The starting design is a nanobody directed at a DUF4326 domain-containing protein from Streptomyces; the target sequence shown may be a single domain of that protein.

Target: MSQTRIQRKRTPGWRLADATTNPLGAVIVSRPSRFGNPFTIKDAIEAEWSDPHSACAEMYGEWLRVGTEGGWFNETYRIGKQAFDRRRVLADLHLLRGKDLACTCPLDKPCHADVLLKLANQPEGVA

Starting nanobody: DVQLVESGGGLVQPGGSLRLSCAASESNVRLPVMAWYRQGPGEQRELVAVIIIKKYENYADSVKGRFTISRDNAKNMVYLLMSNLRPEDTAVYYCNRINSEPWGQGTQVTVSS

Predicted starting complex, target first:
Amino acid sequence: MSQTRIQRKRTPGWRLADATTNPLGAVIVSRPSRFGNPFTIKDAIEAEWSDPHSACAEMYGEWLRVGTEGGWFNETYRIGKQAFDRRRVLADLHLLRGKDLACTCPLDKPCHADVLLKLANQPEGVA
Amino acid sequence: DVQLVESGGGLVQPGGSLRLSCAASESNVRLPVMAWYRQGPGEQRELVAVIIIKKYENYADSVKGRFTISRDNAKNMVYLLMSNLRPEDTAVYYCNRINSEPWGQGTQVTVSS
Repeated sequence: MSQTRIQRKRTPGWRLADATTNPLGAVIVSRPSRFGNPFTIKDAIEAEWSDPHSACAEMYGEWLRVGTEGGWFNETYRIGKQAFDRRRVLADLHLLRGKDLACTCPLDKPCHADVLLKLANQPEGVA
Repeated sequence: DVQLVESGGGLVQPGGSLRLSCAASESNVRLPVMAWYRQGPGEQRELVAVIIIKKYENYADSVKGRFTISRDNAKNMVYLLMSNLRPEDTAVYYCNRINSEPWGQGTQVTVSS
């Protein structure tokens, strides 16, 4: 059974349990999940990026990979009252292992869920 | 594919100001992390300021409160506004993207009385 992205819909009657056939289940990773992307599509559109989905997914991945090393990123970013904490995401990646990941992004667009799928399902025990 | 060209350097007295510019040869439609670095005589290149989108900015402690990074996407430009310059700010200044090579020519800033 391979884990995949699924699209979370906001239509009435949509349910996460109906959207997955994965026996390990699925997890919503869009905001307000702790796994949400603090680098928002809205900010990228306001900054006039022509490919805001790709940019936001790339920044999420670089944030998790690089963190505060060299002064590039902060450990925490805030949207409203919610904090998105890199350390908490990394510590909790094990909760996503083997599961489908749901986000509101269209499946034909890059998404931070792609980053999480890769990170959560890395082989263990590599020296 | 994208070349970055730094400009706006010069000779300035201590306490003075300069605005450096970073021009891309083509529009960058992705949302890169852009940065300014500097390299003083006999020193290693160091990160000075970072801009993420137009919302998040980070600065080296030595320049915080004096330098401001910004960008203008309509002009495809990144800027570094340097205020209250000190002799230790003397360096060649470079703009770049995270994990990107090669470096440009840079622009020389000299702070001297």

Residues are numbered sequentially along each chain, not by an antibody scheme. Every structure and outcome here is computed rather than measured, so effects on binding are at best informed guesses.

The nanobody gathers Val33, Ala35, Tyr37, Leu47, Val50 and Ile98 around the target's Trp72, which lies in a loop. The binder's Pro32, Arg71 and Asn73 meet a second target tryptophan, Trp49. CDR2 runs past the target's Asp43, Ala47 and Met59, all in helices, and also reaches its Phe39 and Tyr77.

## Step 1: position 55

The first swap puts glutamate in place of the binder's Lys55, a CDR2 residue that forms a salt bridge with the target's Asp43. The resulting complex is likely looser than the starting one. No reliable pose emerges, so there are no new contacts to inspect. Losing lysine's particular pairing with Asp43 is a plausible cause, perhaps compounded by repulsion between the acids.

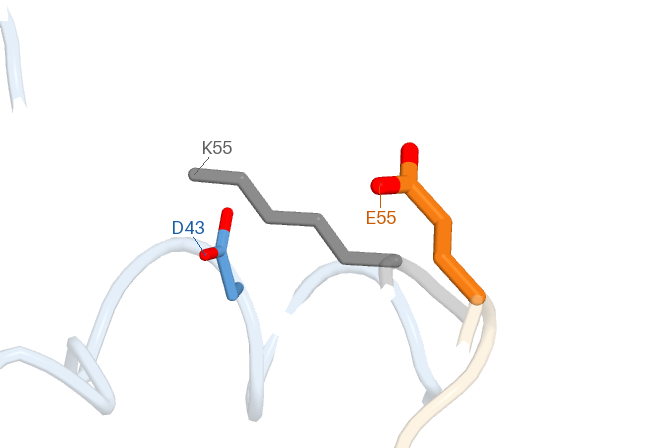
Glutamate in place of Lys55 near the target's Asp43, with the old side chain gray, the new one orange and target residues blue. Only one of the repeated predictions is pictured each time, with dashes for its possible hydrogen bonds; the discussion ignores those that don't recur across predictions.

## Step 2: position 55 again

Arginine in place of Lys55 offers a different positive group to the target's Asp43. When evaluated, this swap is predicted to hurt binding, and the pose is again uncertain. Charge alone is apparently insufficient: lysine's reach or smaller tip may matter too. Lys55 stays.

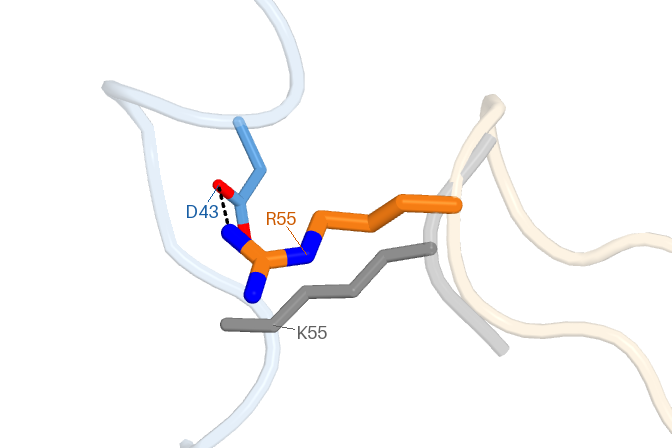
Arginine in place of Lys55, with the target's Asp43.

## Step 3: positions 53 and 99

This step puts phenylalanine in place of Ile53 in CDR2 and aspartate in place of Asn99 in CDR3. Ile53 rests against the target's Ala47 and Met59, while Asn99 only grazes its Glu62 and Arg65. Judged against the starting design, the pair confers greatly improved predicted binding, and both swaps are carried forward.

Phe53 spreads across the target's Asp43, Ala44, Ala47, Trp49, Ala55 and Cys56; small side chains there probably leave room for a broad ring. Asp99 forms a salt bridge with the target's Arg65, despite the like charge of nearby Glu62. Either swap, or both, could account for the gain.

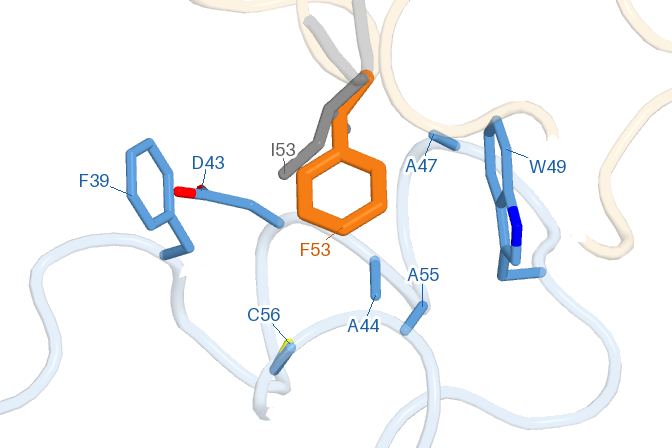
Phenylalanine in place of Ile53, with target residues including Ala44, Ala47, Trp49 and Cys56.

## Step 4: positions 29 and 53

Serine in place of Val29, which has no lasting target contact from CDR1, accompanies leucine in place of Phe53, the ring beside the target's Trp49. Predicted affinity turns out lower than for the best design so far, and neither is kept. Ser29 merely brushes the target's Trp49 and Ser50. Leu53 reaches the target's Met59 but gives up Ala47, Ala55 and Cys56, suggesting poorer filling, although serine may also contribute.

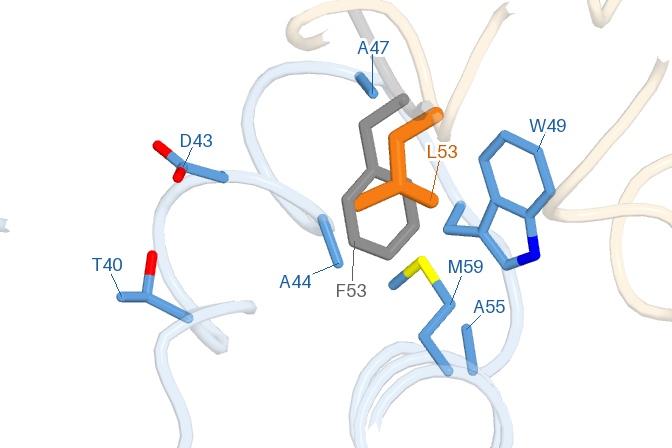
Leucine in place of Phe53, with target residues including Asp43, Ala44, Trp49 and Met59.

## Step 5: positions 28 and 32

CDR1 receives leucine in place of Asn28 and valine in place of Pro32. Asn28 has no regular partner, whereas Pro32 lies against the target's Trp49, Ala55 and Met59. This complex is likely much looser than that of the best design so far, which stands. Leu28 only skims Trp49, Val32 misses Ala55, and the binder's Phe53 leaves the target's Asp43. Proline's rigid ring may hold the loop in shape, but the swaps are not separated.

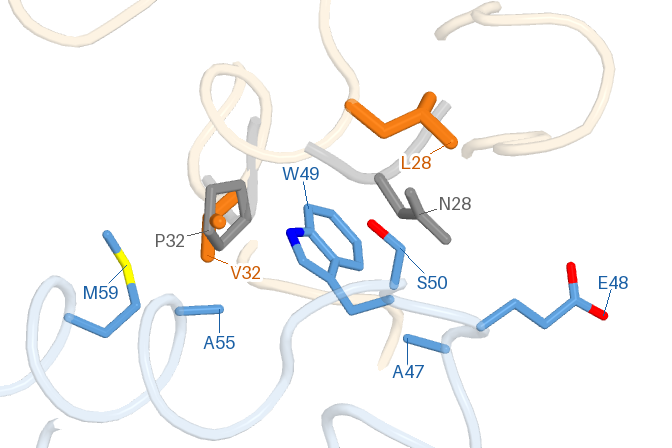
Valine in place of Pro32 and leucine in place of Asn28, with target residues including Trp49, Ala55 and Met59.

## Step 6: positions 35 and 97

Proline in place of Ala35 is evaluated with asparagine in place of Arg97. Ala35 sits against the target's Trp72, which Arg97 touches only lightly. The pair is predicted to hurt binding and is dropped. Pro35 keeps only faint contact with Trp72, Asn97 has no steady partner, and the binder's Asp99 loses its salt bridge. Proline lacks a backbone hydrogen-bond donor and may distort the local structure, though the asparagine could also be responsible.

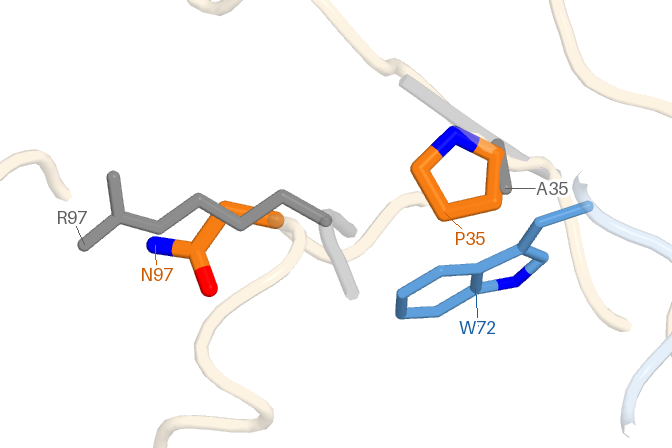
Proline in place of Ala35 and asparagine in place of Arg97, with the target's Trp72.

## Step 7: position 97

Lysine in place of Arg97 alters a CDR3 residue at the fringe of the target's Trp72. Judged against the best design so far, it confers essentially no change in predicted binding. Lysine grazes Trp72 just as arginine does, so either long, positive side chain seems acceptable. Arg97 is retained.

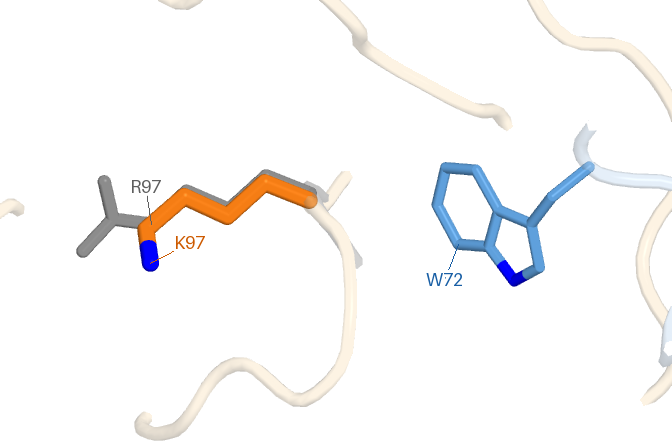
Lysine in place of Arg97, with the target's Trp72.

## Step 8: positions 28 and 58

Tryptophan in place of Asn28, which lies clear of the target, comes with tyrosine in place of Asn58. This CDR2 asparagine hydrogen-bonds to the target's Asn74 and to the backbone of its Gly71 and Trp72. Computed affinity turns out much lower, and both swaps are discarded. Trp28 finds no stable contact, and Tyr58 simply leans on Gly71. The lost hydrogen bonds are the likelier cause, since a compact amide can meet a loop backbone in ways a bulky ring cannot.

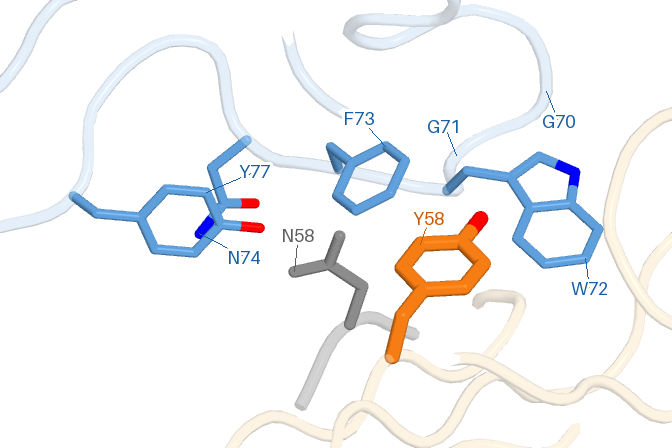
Tyrosine in place of Asn58, with target residues including Gly71, Trp72 and Asn74.

## Step 9: positions 29 and 56

Here the binder takes threonine in place of Val29 and tryptophan in place of Tyr56. Val29 makes no consistent contact; Tyr56 lies against the target's Phe39 and Tyr77 and hydrogen-bonds to the backbone of its Pro38. The complex is likely tighter than with the best design so far, and both swaps go forward.

Thr29 meets the target's Trp49 and makes a backbone hydrogen bond to it. Trp56 keeps the aromatic contacts but not the bond to Pro38, and the binder's Asp72 now sits near the like-charged target residue Glu48. The new hold on Trp49 may help, but neither swap can be credited separately.

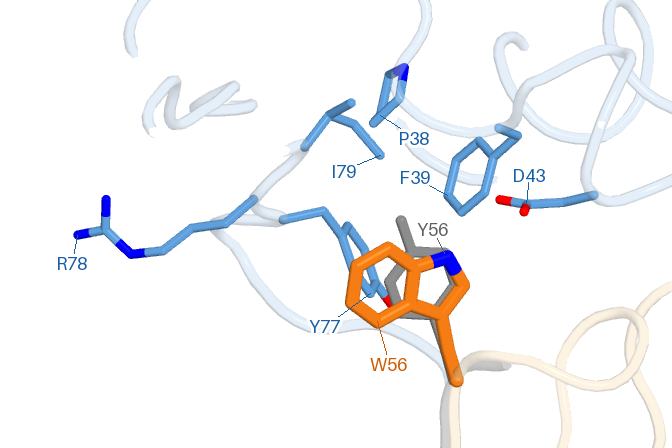
Tryptophan in place of Tyr56, with target residues including Pro38, Phe39 and Tyr77.

## Step 10: positions 32 and 53

Leucine in place of Pro32 is evaluated together with leucine in place of Phe53. Both original rings touch the target's Trp49 and Met59. The pair is predicted to hurt binding severely and is not adopted. Leu32 retains these partners and adds the target's Ala55, but Leu53 holds only Asp43. The binder's Arg71 also leaves Trp49, and its Thr29 trades the hydrogen bond there for one to the target's Glu58. Flexible side chains may fit this patch less snugly than rings.

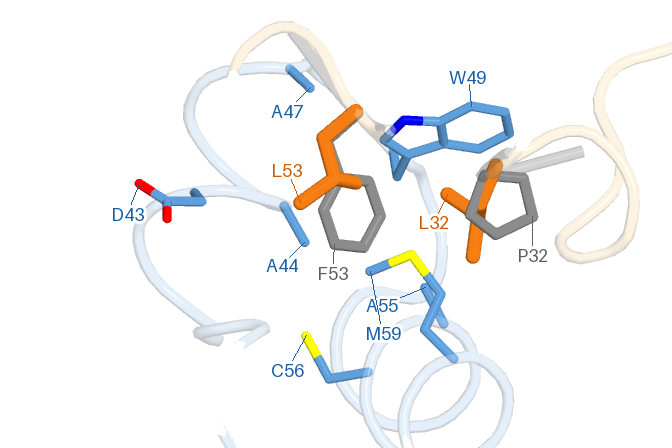
Leucine in place of both Phe53 and Pro32, with target residues including Asp43, Trp49, Ala55 and Met59.

## Step 11: position 35

Leucine in place of Ala35 enlarges a side chain lying against the target's Trp72. Judged against the best design so far, it confers sharply diminished predicted binding, so alanine remains. Leu35 still touches Trp72, and the binder's Asp99 now does too, but its Val33, Tyr37 and Val50 no longer rest against the ring. The extra bulk probably occupies space that the tryptophan needs to settle among them.

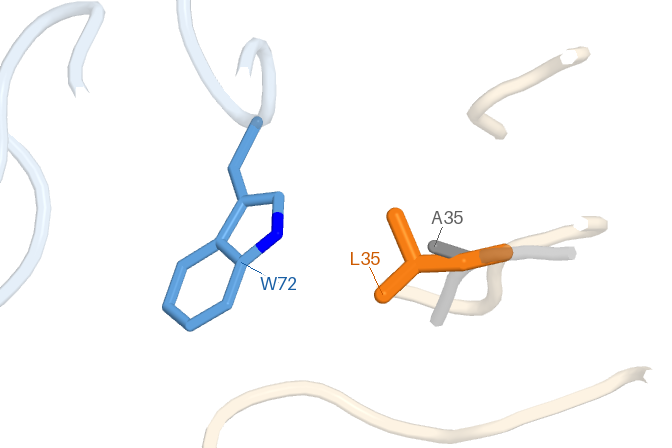
Leucine in place of Ala35, with the target's Trp72.

## Step 12: positions 53 and 56

This step combines leucine in place of Phe53 with serine in place of Trp56. Phe53 covers the target's patch around Ala47 and Trp49, while Trp56 meets its Phe39 and Tyr77. Modelled affinity turns out far lower, and neither swap is retained. Leu53 loses the target's Ala47, Ala55 and Cys56, Ser56 has no lasting contact, and the binder's Ile52 leaves the target's Met59. The recurring loss of coverage with leucine makes position 53 the stronger suspect.

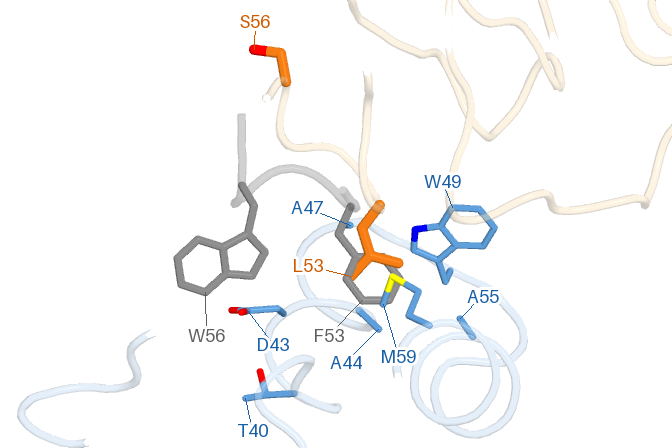
Leucine in place of Phe53 and serine in place of Trp56, with target residues including Ala47, Trp49 and Met59.

## Step 13: position 56

Glycine in place of Trp56 removes the side chain lying against the target's Phe39 and Tyr77. The complex is likely tighter than with the best design so far, and glycine is carried forward.

Gly56 has no steady contact of its own. The binder's Tyr37, Asn58 and Asn73 gain hydrogen bonds to the target backbone at Gly70, Gly71 and Glu48, respectively. Meanwhile, its Thr29 and Tyr37 lose hydrogen bonds to the target's Trp49 and Trp72. Less bulk or greater backbone freedom may let the nanobody seat itself better. The ring at position 56 appears dispensable, which also points toward leucine as the problem in the previous step.

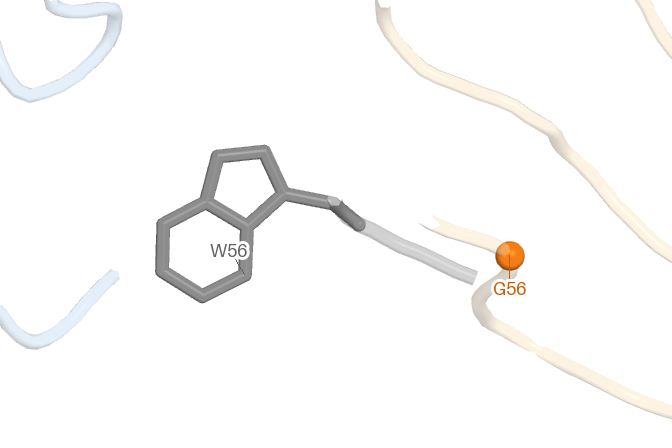
Glycine in place of Trp56, with the old binder laid onto the new pose and no target residue close enough to draw.

## Step 14: position 98

Glycine is next evaluated in place of Ile98, a CDR3 residue nestled against the target's Val66, Trp72 and Phe73. It is predicted to hurt binding greatly, and isoleucine stays. Gly98 scarcely reaches Trp72, and the neighbouring Asp99 loses its salt bridge to the target's Arg65, although the binder's Tyr37 regains a hydrogen bond to Trp72. Removing the side chain probably leaves a hydrophobic gap and loosens CDR3.

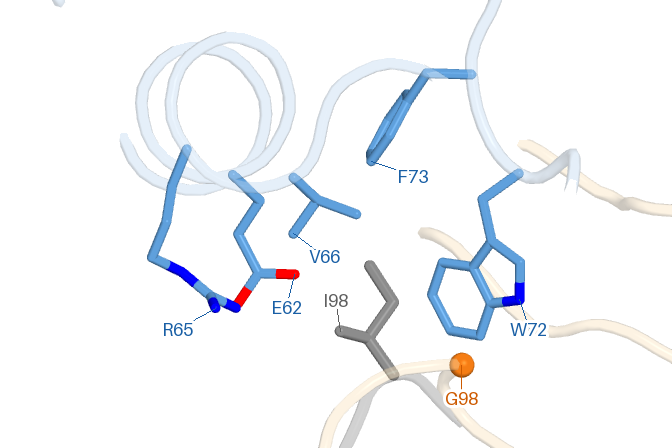
Glycine in place of Ile98, with target residues including Arg65, Val66, Trp72 and Phe73.

## Step 15: positions 32 and 57

Valine in place of Pro32 is paired with threonine in place of Glu57. Pro32 contacts the target's Trp49, Ala55 and Met59; Glu57, in CDR2, only brushes its Asn74 and Tyr77. Judged against the best design so far, the pair confers much weaker predicted binding and is set aside. Val32 keeps proline's partners and adds the target's Glu58, while Thr57 makes no steady contact. However, the pose shifts, taking the binder's Val33 and Ala35 off the target's Trp72. Proline may therefore matter through loop shape, though threonine's part is unresolved.

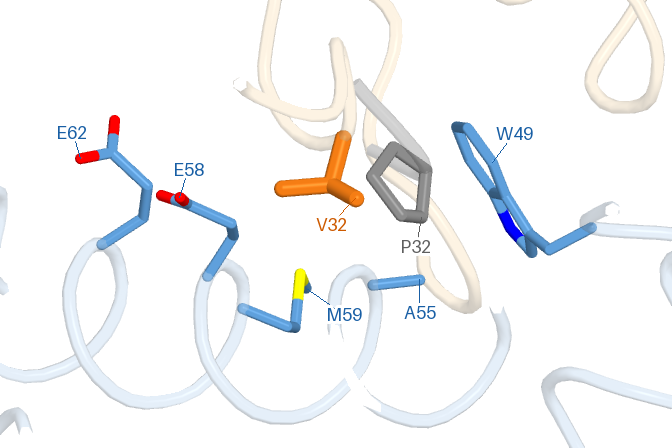
Valine in place of Pro32, with target residues including Trp49, Ala55, Glu58 and Met59.

## Step 16: positions 52 and 53

CDR2 receives glutamate in place of Ile52 and isoleucine in place of Phe53. Ile52 lies among the target's Phe39, Met59, Phe73 and Tyr77, and Phe53 covers the adjoining patch by Trp49. Predicted affinity turns out much lower, with no dependable pose, and both swaps are rejected. Burying a charge among hydrophobic side chains is probably costly, and reverting to isoleucine may add to the loss.

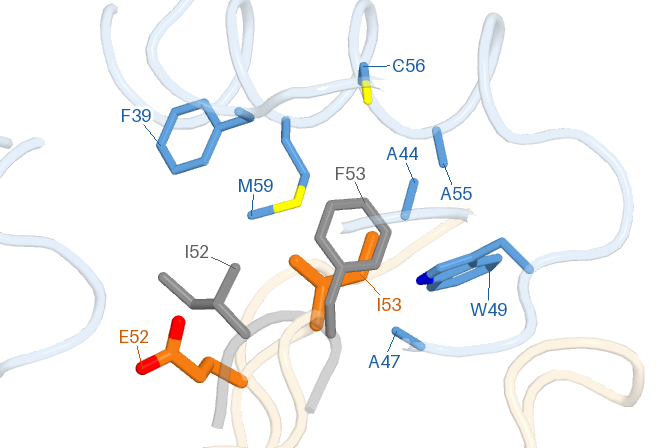
Isoleucine in place of Phe53 and glutamate in place of Ile52, with target residues including Phe39, Trp49 and Met59.

## Step 17: positions 32 and 53 again

Tryptophan in place of Pro32 and valine in place of Phe53 alter neighbours that share the target's Trp49 and Ala55. The complex is likely far looser than with the best design so far, which is kept. Trp32 extends to the target's Phe39, Ala44 and Cys56, while Val53 retains only Ala47. The pose shifts, and the binder's Tyr37 loses its bond to the target's Gly70. Apparently a large ring can enter much the same patch from CDR1 without standing in for Phe53.

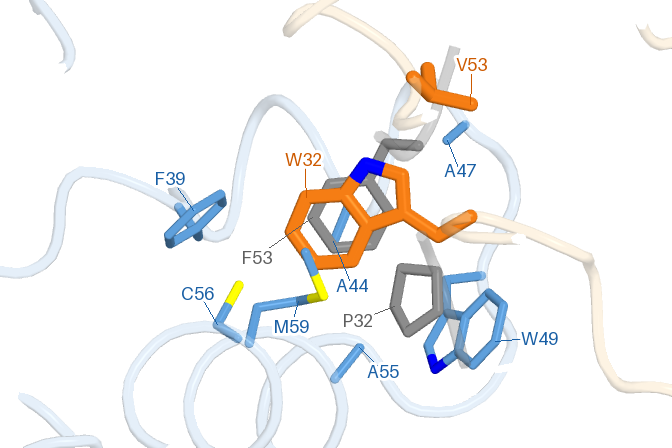
Tryptophan in place of Pro32 and valine in place of Phe53, with target residues including Phe39, Ala47, Trp49 and Cys56.

## Step 18: positions 33 and 34

Leucine in place of Val33 is evaluated with valine in place of Met34. Val33 contacts the target's Met59, Trp72 and Phe73, whereas Met34 only skims Trp72. These CDR1 swaps are predicted to hurt binding substantially and are not kept. Leu33 retains only Phe73, and Val34 has no regular contact. The pose moves, separating the binder's Pro32 from the target's Trp49 and its Ala35 from Trp72. Leucine may be too long, or valine may disturb the loop's support within the nanobody.

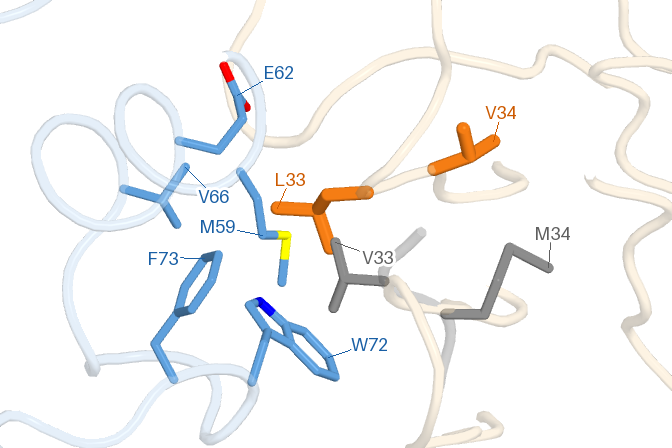
Leucine in place of Val33 and valine in place of Met34, with target residues including Met59, Trp72 and Phe73.

## The resulting design

The best design overall comes from step 13 and differs from the start by Thr29, Phe53, Gly56 and Asp99. Its interface is modelled with confidence, and its predicted binding is far better than that of the starting nanobody.

Final nanobody: DVQLVESGGGLVQPGGSLRLSCAASESNTRLPVMAWYRQGPGEQRELVAVIIFKKGENYADSVKGRFTISRDNAKNMVYLLMSNLRPEDTAVYYCNRIDSEPWGQGTQVTVSS

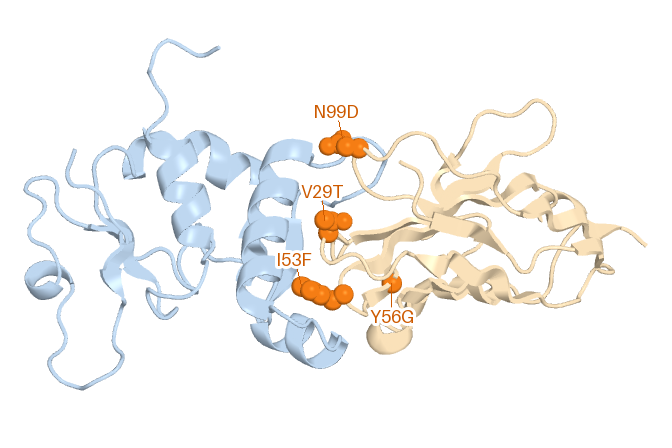
The whole final complex, with the target pale blue, the binder pale orange and side chains that differ from the start as orange spheres.

The predictions favor a close hydrophobic fit around both target tryptophans. At the target's Trp72 and Phe73, the binder is best served by compact Val33, small Ala35 and space-filling Ile98, with Tyr37 and Asn58 hydrogen-bonding to the target loop. At the target's Trp49 and the adjoining helices, the preferred residues are rigid Pro32 and aromatic Phe53, with hydrophobic Ile52 alongside. The binder's Lys55 and Asp99 supply salt bridges to the target's Asp43 and Arg65, and position 56 does well with no side chain at all.

Of these preferences, those at positions 35, 55, 56 and 98 rest on single swaps; the others are inferred from paired swaps or contacts. The predictions argue against crowding Trp72, emptying position 98, burying charge at 52, putting a bulky ring at 58, or replacing Pro32, Phe53 or Lys55, even with chemically similar residues.